Researcher: The target is a phage ABA sandwich domain-containing protein from Sinorhizobium.

Target sequence: MDLQRVLKRLENADSPSRSLDAAIAEVIGWKKRVEETTDPKTGEKRVRTLWLVPAGDDVGRVPHYTSNLQDAFDLAHAIRPSQTGGCSWVDGRGTAIIGEGEYVPAPSPALALCIAALRILQSEQPRAASG

Starting nanobody, numbered sequentially along the chain: QVQLQESGGGLVQPGGSLRLSCAASGSFFYILPMGWYRQAPGKQREQVATIIGDSLITYADSVKGRFTISRDNAKNTVYLQMNSLKPEDTAVYYCNARWVPSSNRLQESWGQGTQVTVSS

Modeller: All structures and effects on binding here are computed by a prediction model, not measured.

Researcher: What does Thr58Asn + Arg105Gly do? Thr58 in CDR2 lies against the target's Glu124, and Arg105 in CDR3 against its Gln70.

Modeller: The variant ranks far worse than the start, with no reliable placement on the target. Losing threonine's methyl group or arginine's reach could be responsible, but the two cannot be separated.

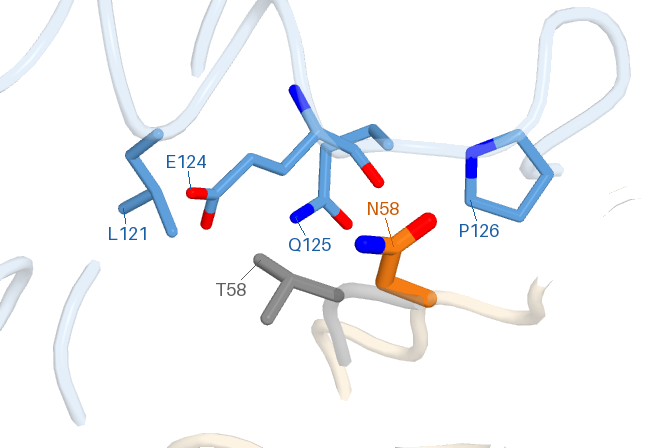
Thr58Asn near target Glu124 and Gln125, with the old side chain gray, the new one orange and target residues blue. Here and below, any dashes link polar atoms that lie close in one sampled model; a bond that most other predictions lack is treated as absent in the text.

Researcher: And Tyr30Phe? This CDR1 tyrosine rests on the target's Trp30, Val53 and Pro54.

Modeller: It ranks worse, and its binding position is uncertain. Only the hydroxyl is removed, so that group appears to matter, though the contacts don't show why.

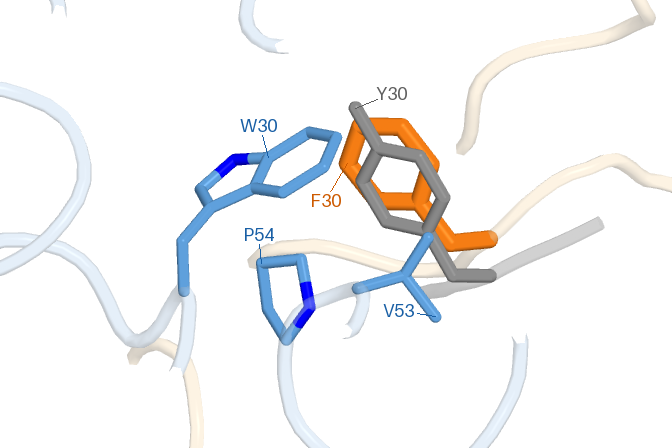
Tyr30Phe beside target Trp30, Val53 and Pro54.

Researcher: What about Leu56Ile, where CDR2 meets the target's Val27, Leu121 and Gln125?

Modeller: The predicted effect is strongly negative, leaving no trustworthy pose. Isoleucine is equally greasy but branches nearer the backbone, so shape probably counts here.

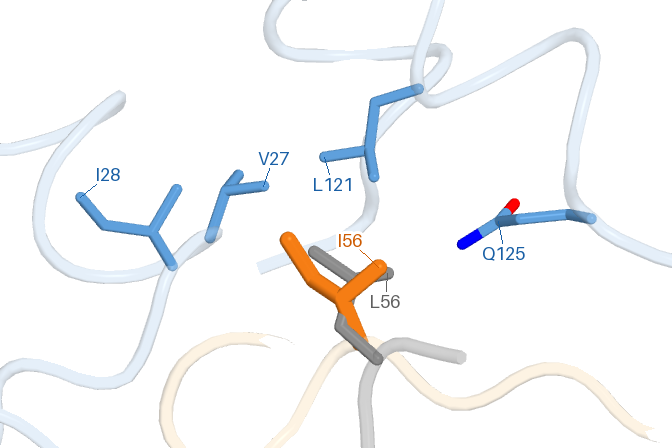
Leu56Ile near target Val27, Leu121 and Gln125.

Researcher: Arg98 in CDR3 lies against the target's His77 and Ala78, hydrogen bonding to their backbone. How does Arg98Gln fare?

Modeller: It ranks about the same. Glutamine touches both and keeps the bond to His77. The binder's Glu108 gains a hydrogen bond to His77, while its Leu32 and Leu106 lose some packing. The positive charge seems dispensable, but the working design keeps arginine.

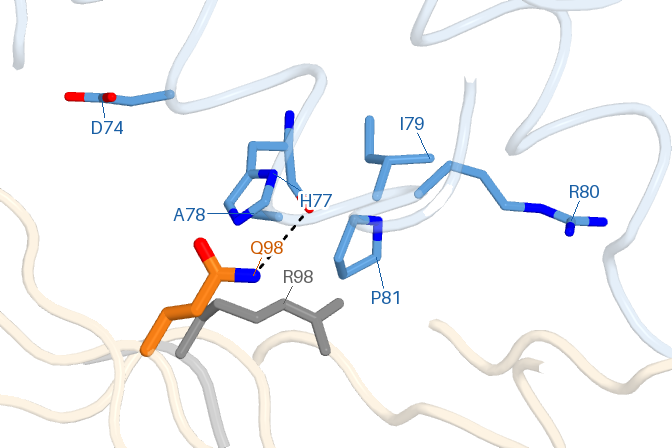
Arg98Gln beside target His77 and Ala78.

Researcher: And Ile57Asn? This CDR2 residue makes a backbone hydrogen bond to the target's Gln125.

Modeller: The predicted effect is neutral, so isoleucine stays. The bond persists, presumably because it doesn't depend on the side chain.

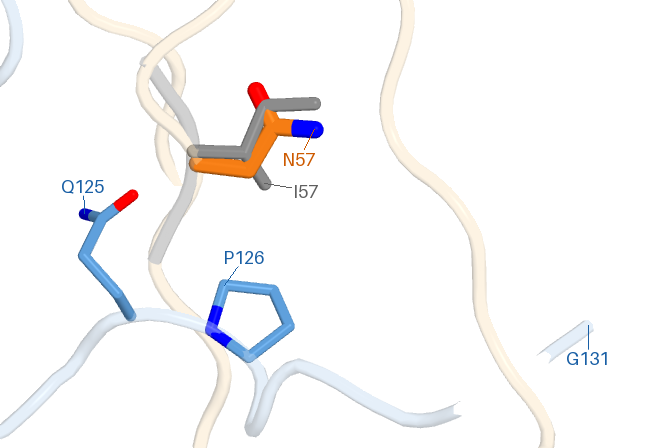
Ile57Asn near target Gln125 and Pro126.

Researcher: What about Asn104Gly, at a CDR3 position with no lasting contact with the target?

Modeller: It ranks better and becomes the working design. Glycine makes no lasting contact either, so the interface doesn't explain the gain. It may let the loop bend more comfortably.

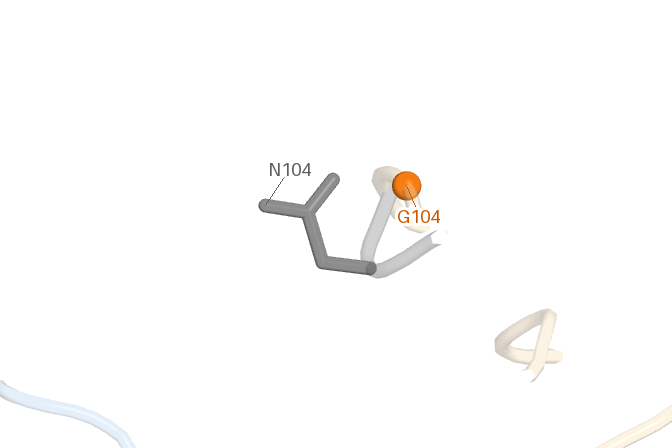
Asn104Gly, with no target residue close enough to draw.

Researcher: Gly53 in CDR2 just grazes the target's Ile28 and Ala55. What does Gly53Ser do?

Modeller: By the model, it is less likely to bind. Serine brushes the target's Ile28 and Gly29, and the binder's Asp54 loses its salt bridge to target Lys31. Even a small side chain may displace this turn.

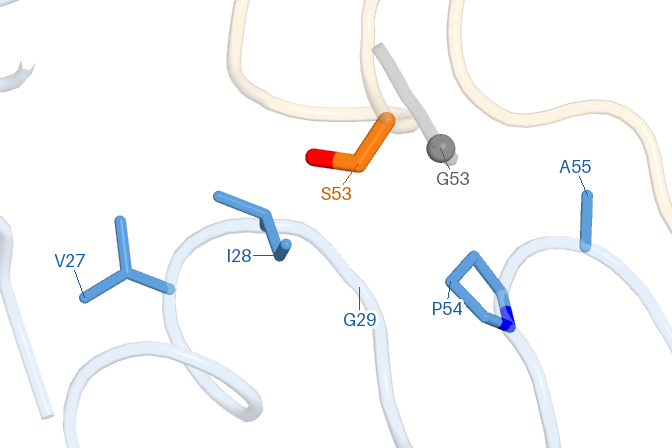
Gly53Ser near target Ile28, Gly29 and Ala55.

Researcher: And Phe29Leu? That CDR1 ring lies across the target's Val53, Asp58 and Gly60.

Modeller: The predicted effect is positive, and the working design takes it up. Leucine touches only Val53, while the binder's Tyr37 and Leu56 lose contact with target Pro81 and Leu121, respectively. Those losses don't explain a gain, though a smaller hydrophobic group may sit more easily here.

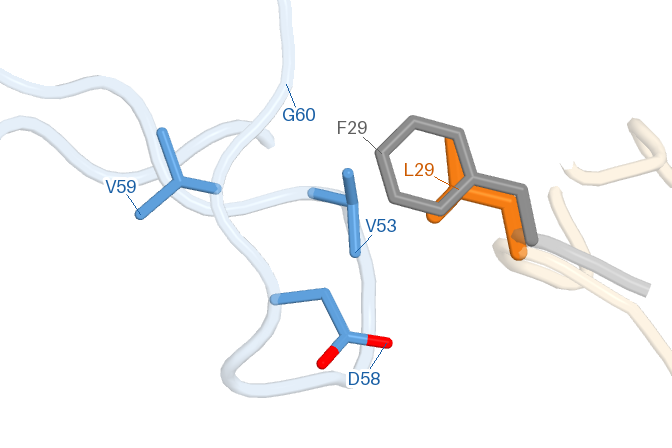
Phe29Leu beside target Val53, Asp58 and Gly60.

Researcher: How does Trp99Tyr fare? This CDR3 tryptophan has no persistent contact with the target.

Modeller: The ranking is essentially unchanged, so tryptophan stays. Tyrosine doesn't engage the target either. The binder's Arg105 gains a salt bridge to target Asp74 and its Leu29 leaves target Val53, changes that may offset each other.

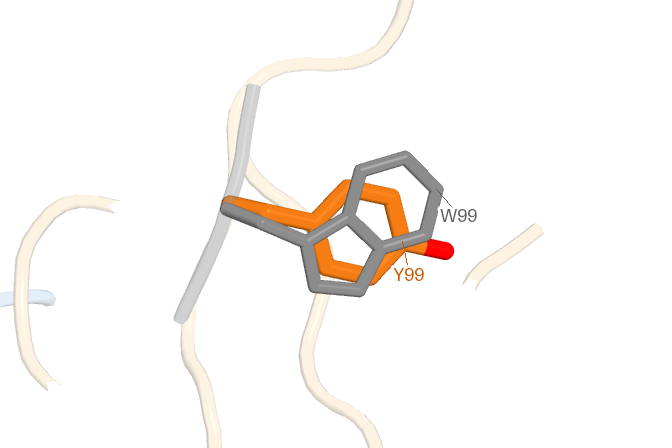
Trp99Tyr, with no target residue close enough to draw.

Researcher: What about Tyr30Ile, at the tyrosine against the target's Trp30, Val53 and Pro54?

Modeller: It ranks far worse, and the model cannot place it with confidence. Together with the phenylalanine result, this suggests the patch prefers both the flat ring and its hydroxyl.

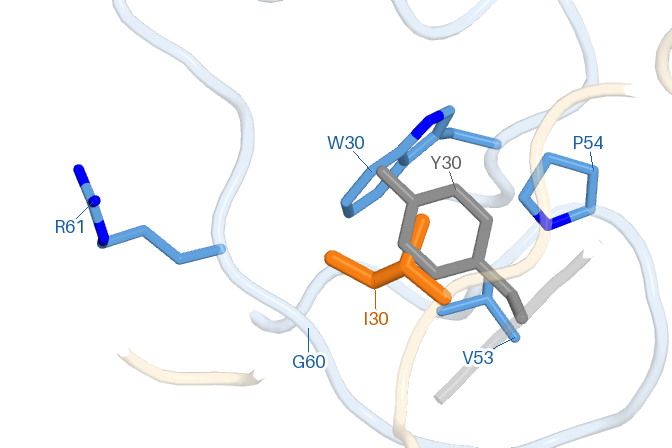
Tyr30Ile near target Trp30, Val53 and Pro54.

Researcher: And Ser103Gly, another CDR3 position without a lasting target contact?

Modeller: It is about as likely to bind, by the model, and isn't adopted. Glycine also stays clear of the target. The benefit at position 104 therefore seems specific to that spot.

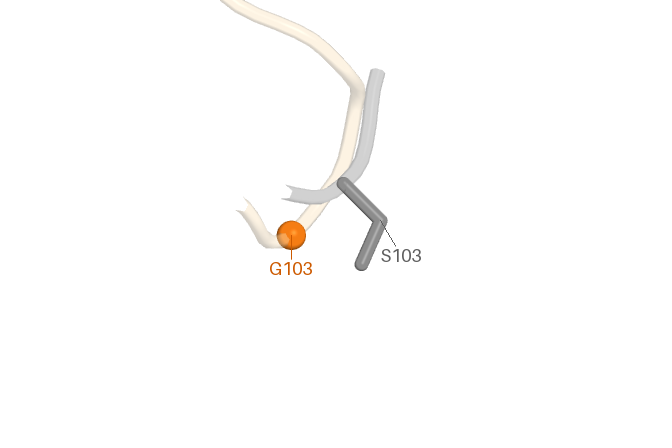
Ser103Gly, with no target residue close enough to draw.

Researcher: What does Tyr30Ile + Asp54Ser do? Tyr30 covers the target's Trp30, Val53 and Pro54, and Asp54 in CDR2 forms a salt bridge with its Lys31.

Modeller: The predicted effect is strongly negative, with no dependable pose. Tyr30Ile alone already does that, so this says little about serine at position 54.

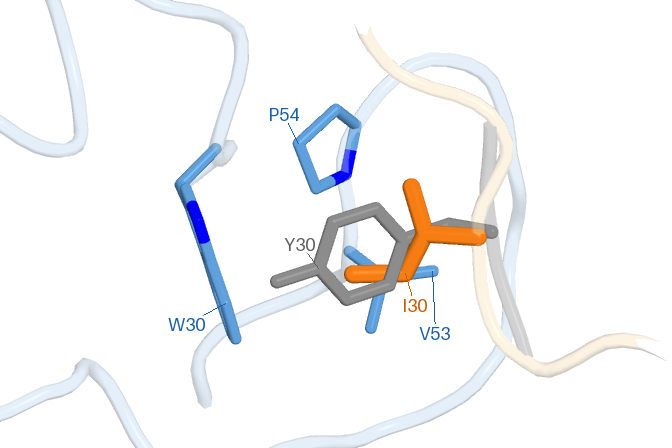
Tyr30Ile near target Trp30, Val53 and Pro54, with the variant overlaid on the earlier design's pose.

Researcher: And Leu29Lys + Arg105Lys? Leu29 touches the target's Val53, while Arg105 now both leans on and hydrogen bonds to its Gln70.

Modeller: This variant ranks worse. Lys29 only skims the target's Val53, Asp58 and Val59, and Lys105 holds no lasting contact. Lysine may be a poor partner for valine, or a poor stand-in for arginine's broad hydrogen-bonding tip. Either could explain the drop.

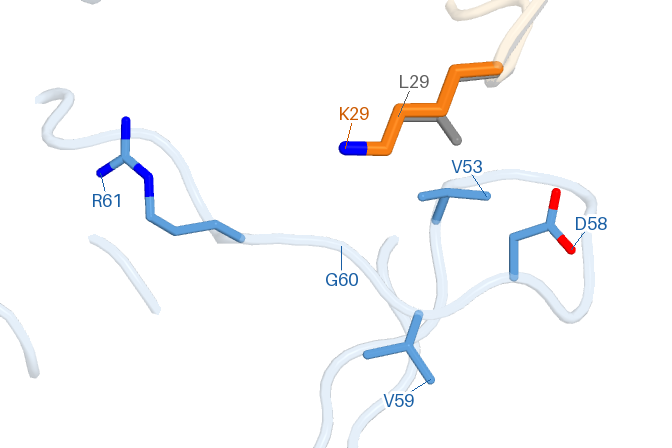
Leu29Lys near target Val53, Asp58 and Val59.

Researcher: What about Leu56Met + Arg105Gln? In the working design, Leu56 sits against the target's Val27, and Arg105 bonds to its Gln70.

Modeller: The model finds it less likely to bind. Methionine trades Val27 for the target's Leu3, Leu121 and Gln125, and glutamine touches Gln70 without the hydrogen bond. Either the shifted packing or the lost bond may be the cost.

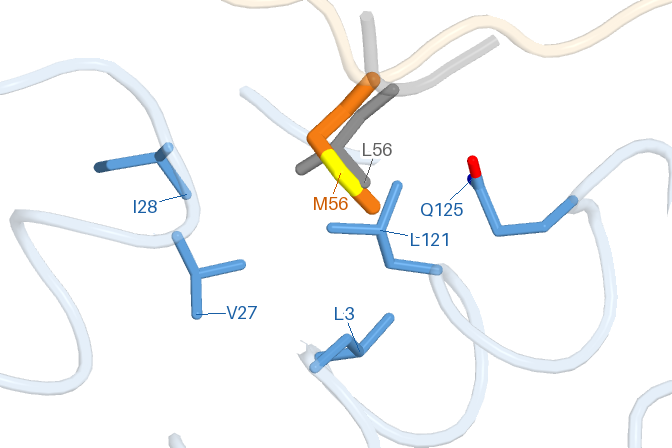
Leu56Met among target Leu3, Val27, Leu121 and Gln125.

Researcher: How does Tyr30Asp + Leu32Gln fare? In CDR1, Tyr30 meets the target's Trp30, Val53 and Pro54, and Leu32 its Ile28, Pro54 and Ala78.

Modeller: It ranks far worse, and no convincing complex emerges. Polar groups probably suit this hydrophobic surface badly. Since the other replacements of Tyr30 also hurt, the share due to Leu32Gln is unknown.

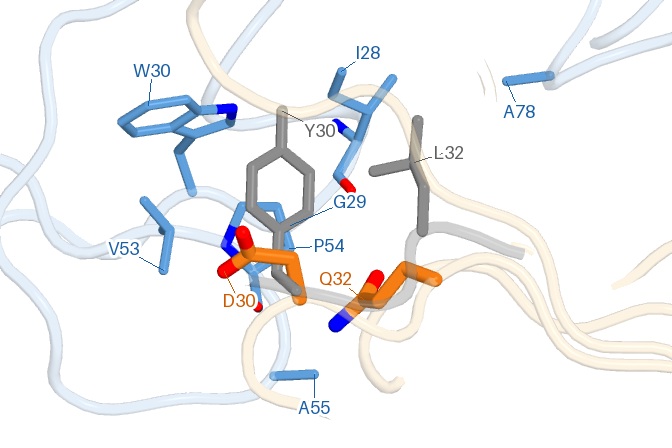
Tyr30Asp + Leu32Gln near target Ile28, Trp30, Val53, Pro54 and Ala78.

Researcher: And Asp54Glu, at the salt bridge to the target's Lys31?

Modeller: The predicted effect is neutral, and aspartate stays. Glutamate keeps the bridge, probably because the flexible lysine accommodates either length.

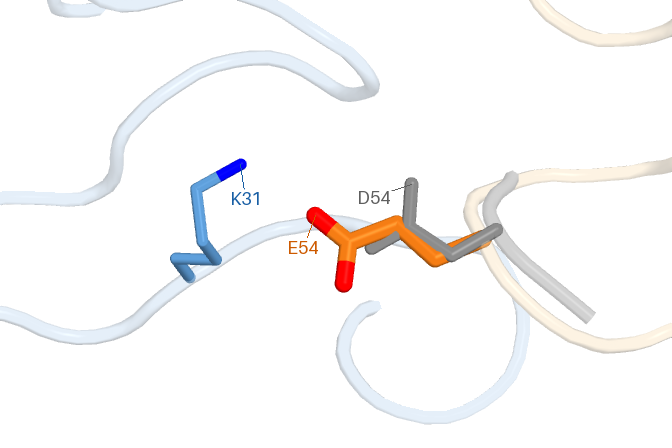
Asp54Glu beside target Lys31.

Researcher: Pro33 in CDR1 rests against the target's Ala78. What does Pro33Ser do?

Modeller: It ranks level with the working design and isn't kept. Serine only brushes Ala78, and the binder's Ile52 loses target Leu121, while its Arg105 gains salt bridges to target Asp71 and Asp74. These may balance out, and proline's rigidity seems unnecessary.

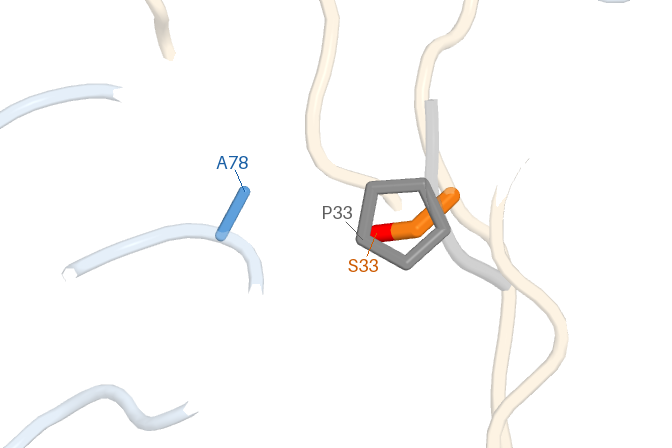
Pro33Ser beside target Ala78.

Researcher: And Pro33Val + Ile52Leu? Pro33 touches the target's Ala78, and Ile52 in CDR2 its Ile28, Ile79 and Leu121.

Modeller: It ranks far better and becomes the working design. Valine keeps the Ala78 contact, while leucine touches only Ile28, so the contacts don't account for the gain. The reshaped hydrophobic pair may seat the loops better, but neither substitution can be credited alone.

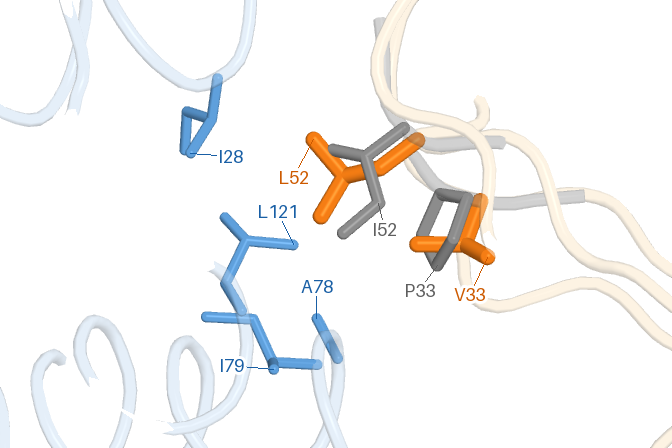
Pro33Val + Ile52Leu near target Ile28, Ala78, Ile79 and Leu121.

Researcher: Which design is best overall?

Modeller: The one carrying Phe29Leu + Pro33Val + Ile52Leu + Asn104Gly. It ranks far better than the start, and its predicted interface is confident.

Final sequence: QVQLQESGGGLVQPGGSLRLSCAASGSFLYILVMGWYRQAPGKQREQVATILGDSLITYADSVKGRFTISRDNAKNTVYLQMNSLKPEDTAVYYCNARWVPSSGRLQESWGQGTQVTVSS

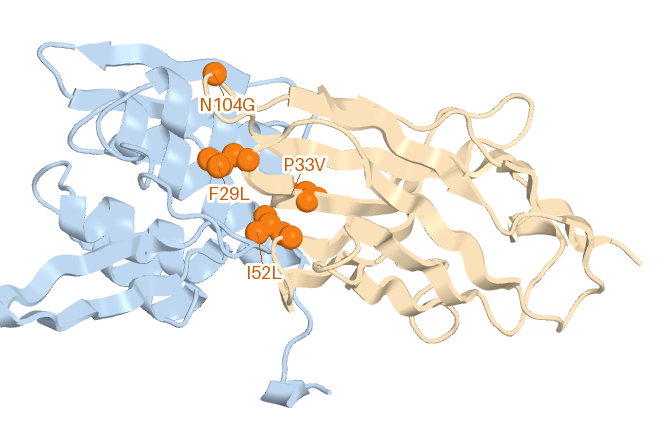
The whole final complex, with the target pale blue, the binder pale orange and side chains that differ from the start as orange spheres.

Researcher: What does this target want from a binder?

Modeller: The predictions favor closely fitted hydrophobic side chains from CDR1 and CDR2. The clearest preferences are the binder's Tyr30 against target Trp30, Val53 and Pro54, and its Leu56 against target Val27 and Gln125. They also favor leucine at 29 by target Val53, and Val33 together with Leu52 by target Ala78 and Ile28. Glycine is preferred at 53 and 104.

The binder's Leu32, Thr58 and Arg105 meet target Ile28, Glu124 and Gln70, respectively. They look worth keeping, though they change only in paired substitutions. Its Leu106, never varied, lies along target Asp74, His77 and Ala78. Position 98 accepts arginine or glutamine as a hydrogen-bond donor to the target's backbone, and positions 54, 57, 99 and 103 each tolerate their single substitution.

The predictions argue against replacing Tyr30, putting isoleucine at 56 or serine at 53, and, less certainly, bringing polar groups onto the hydrophobic face of CDR1.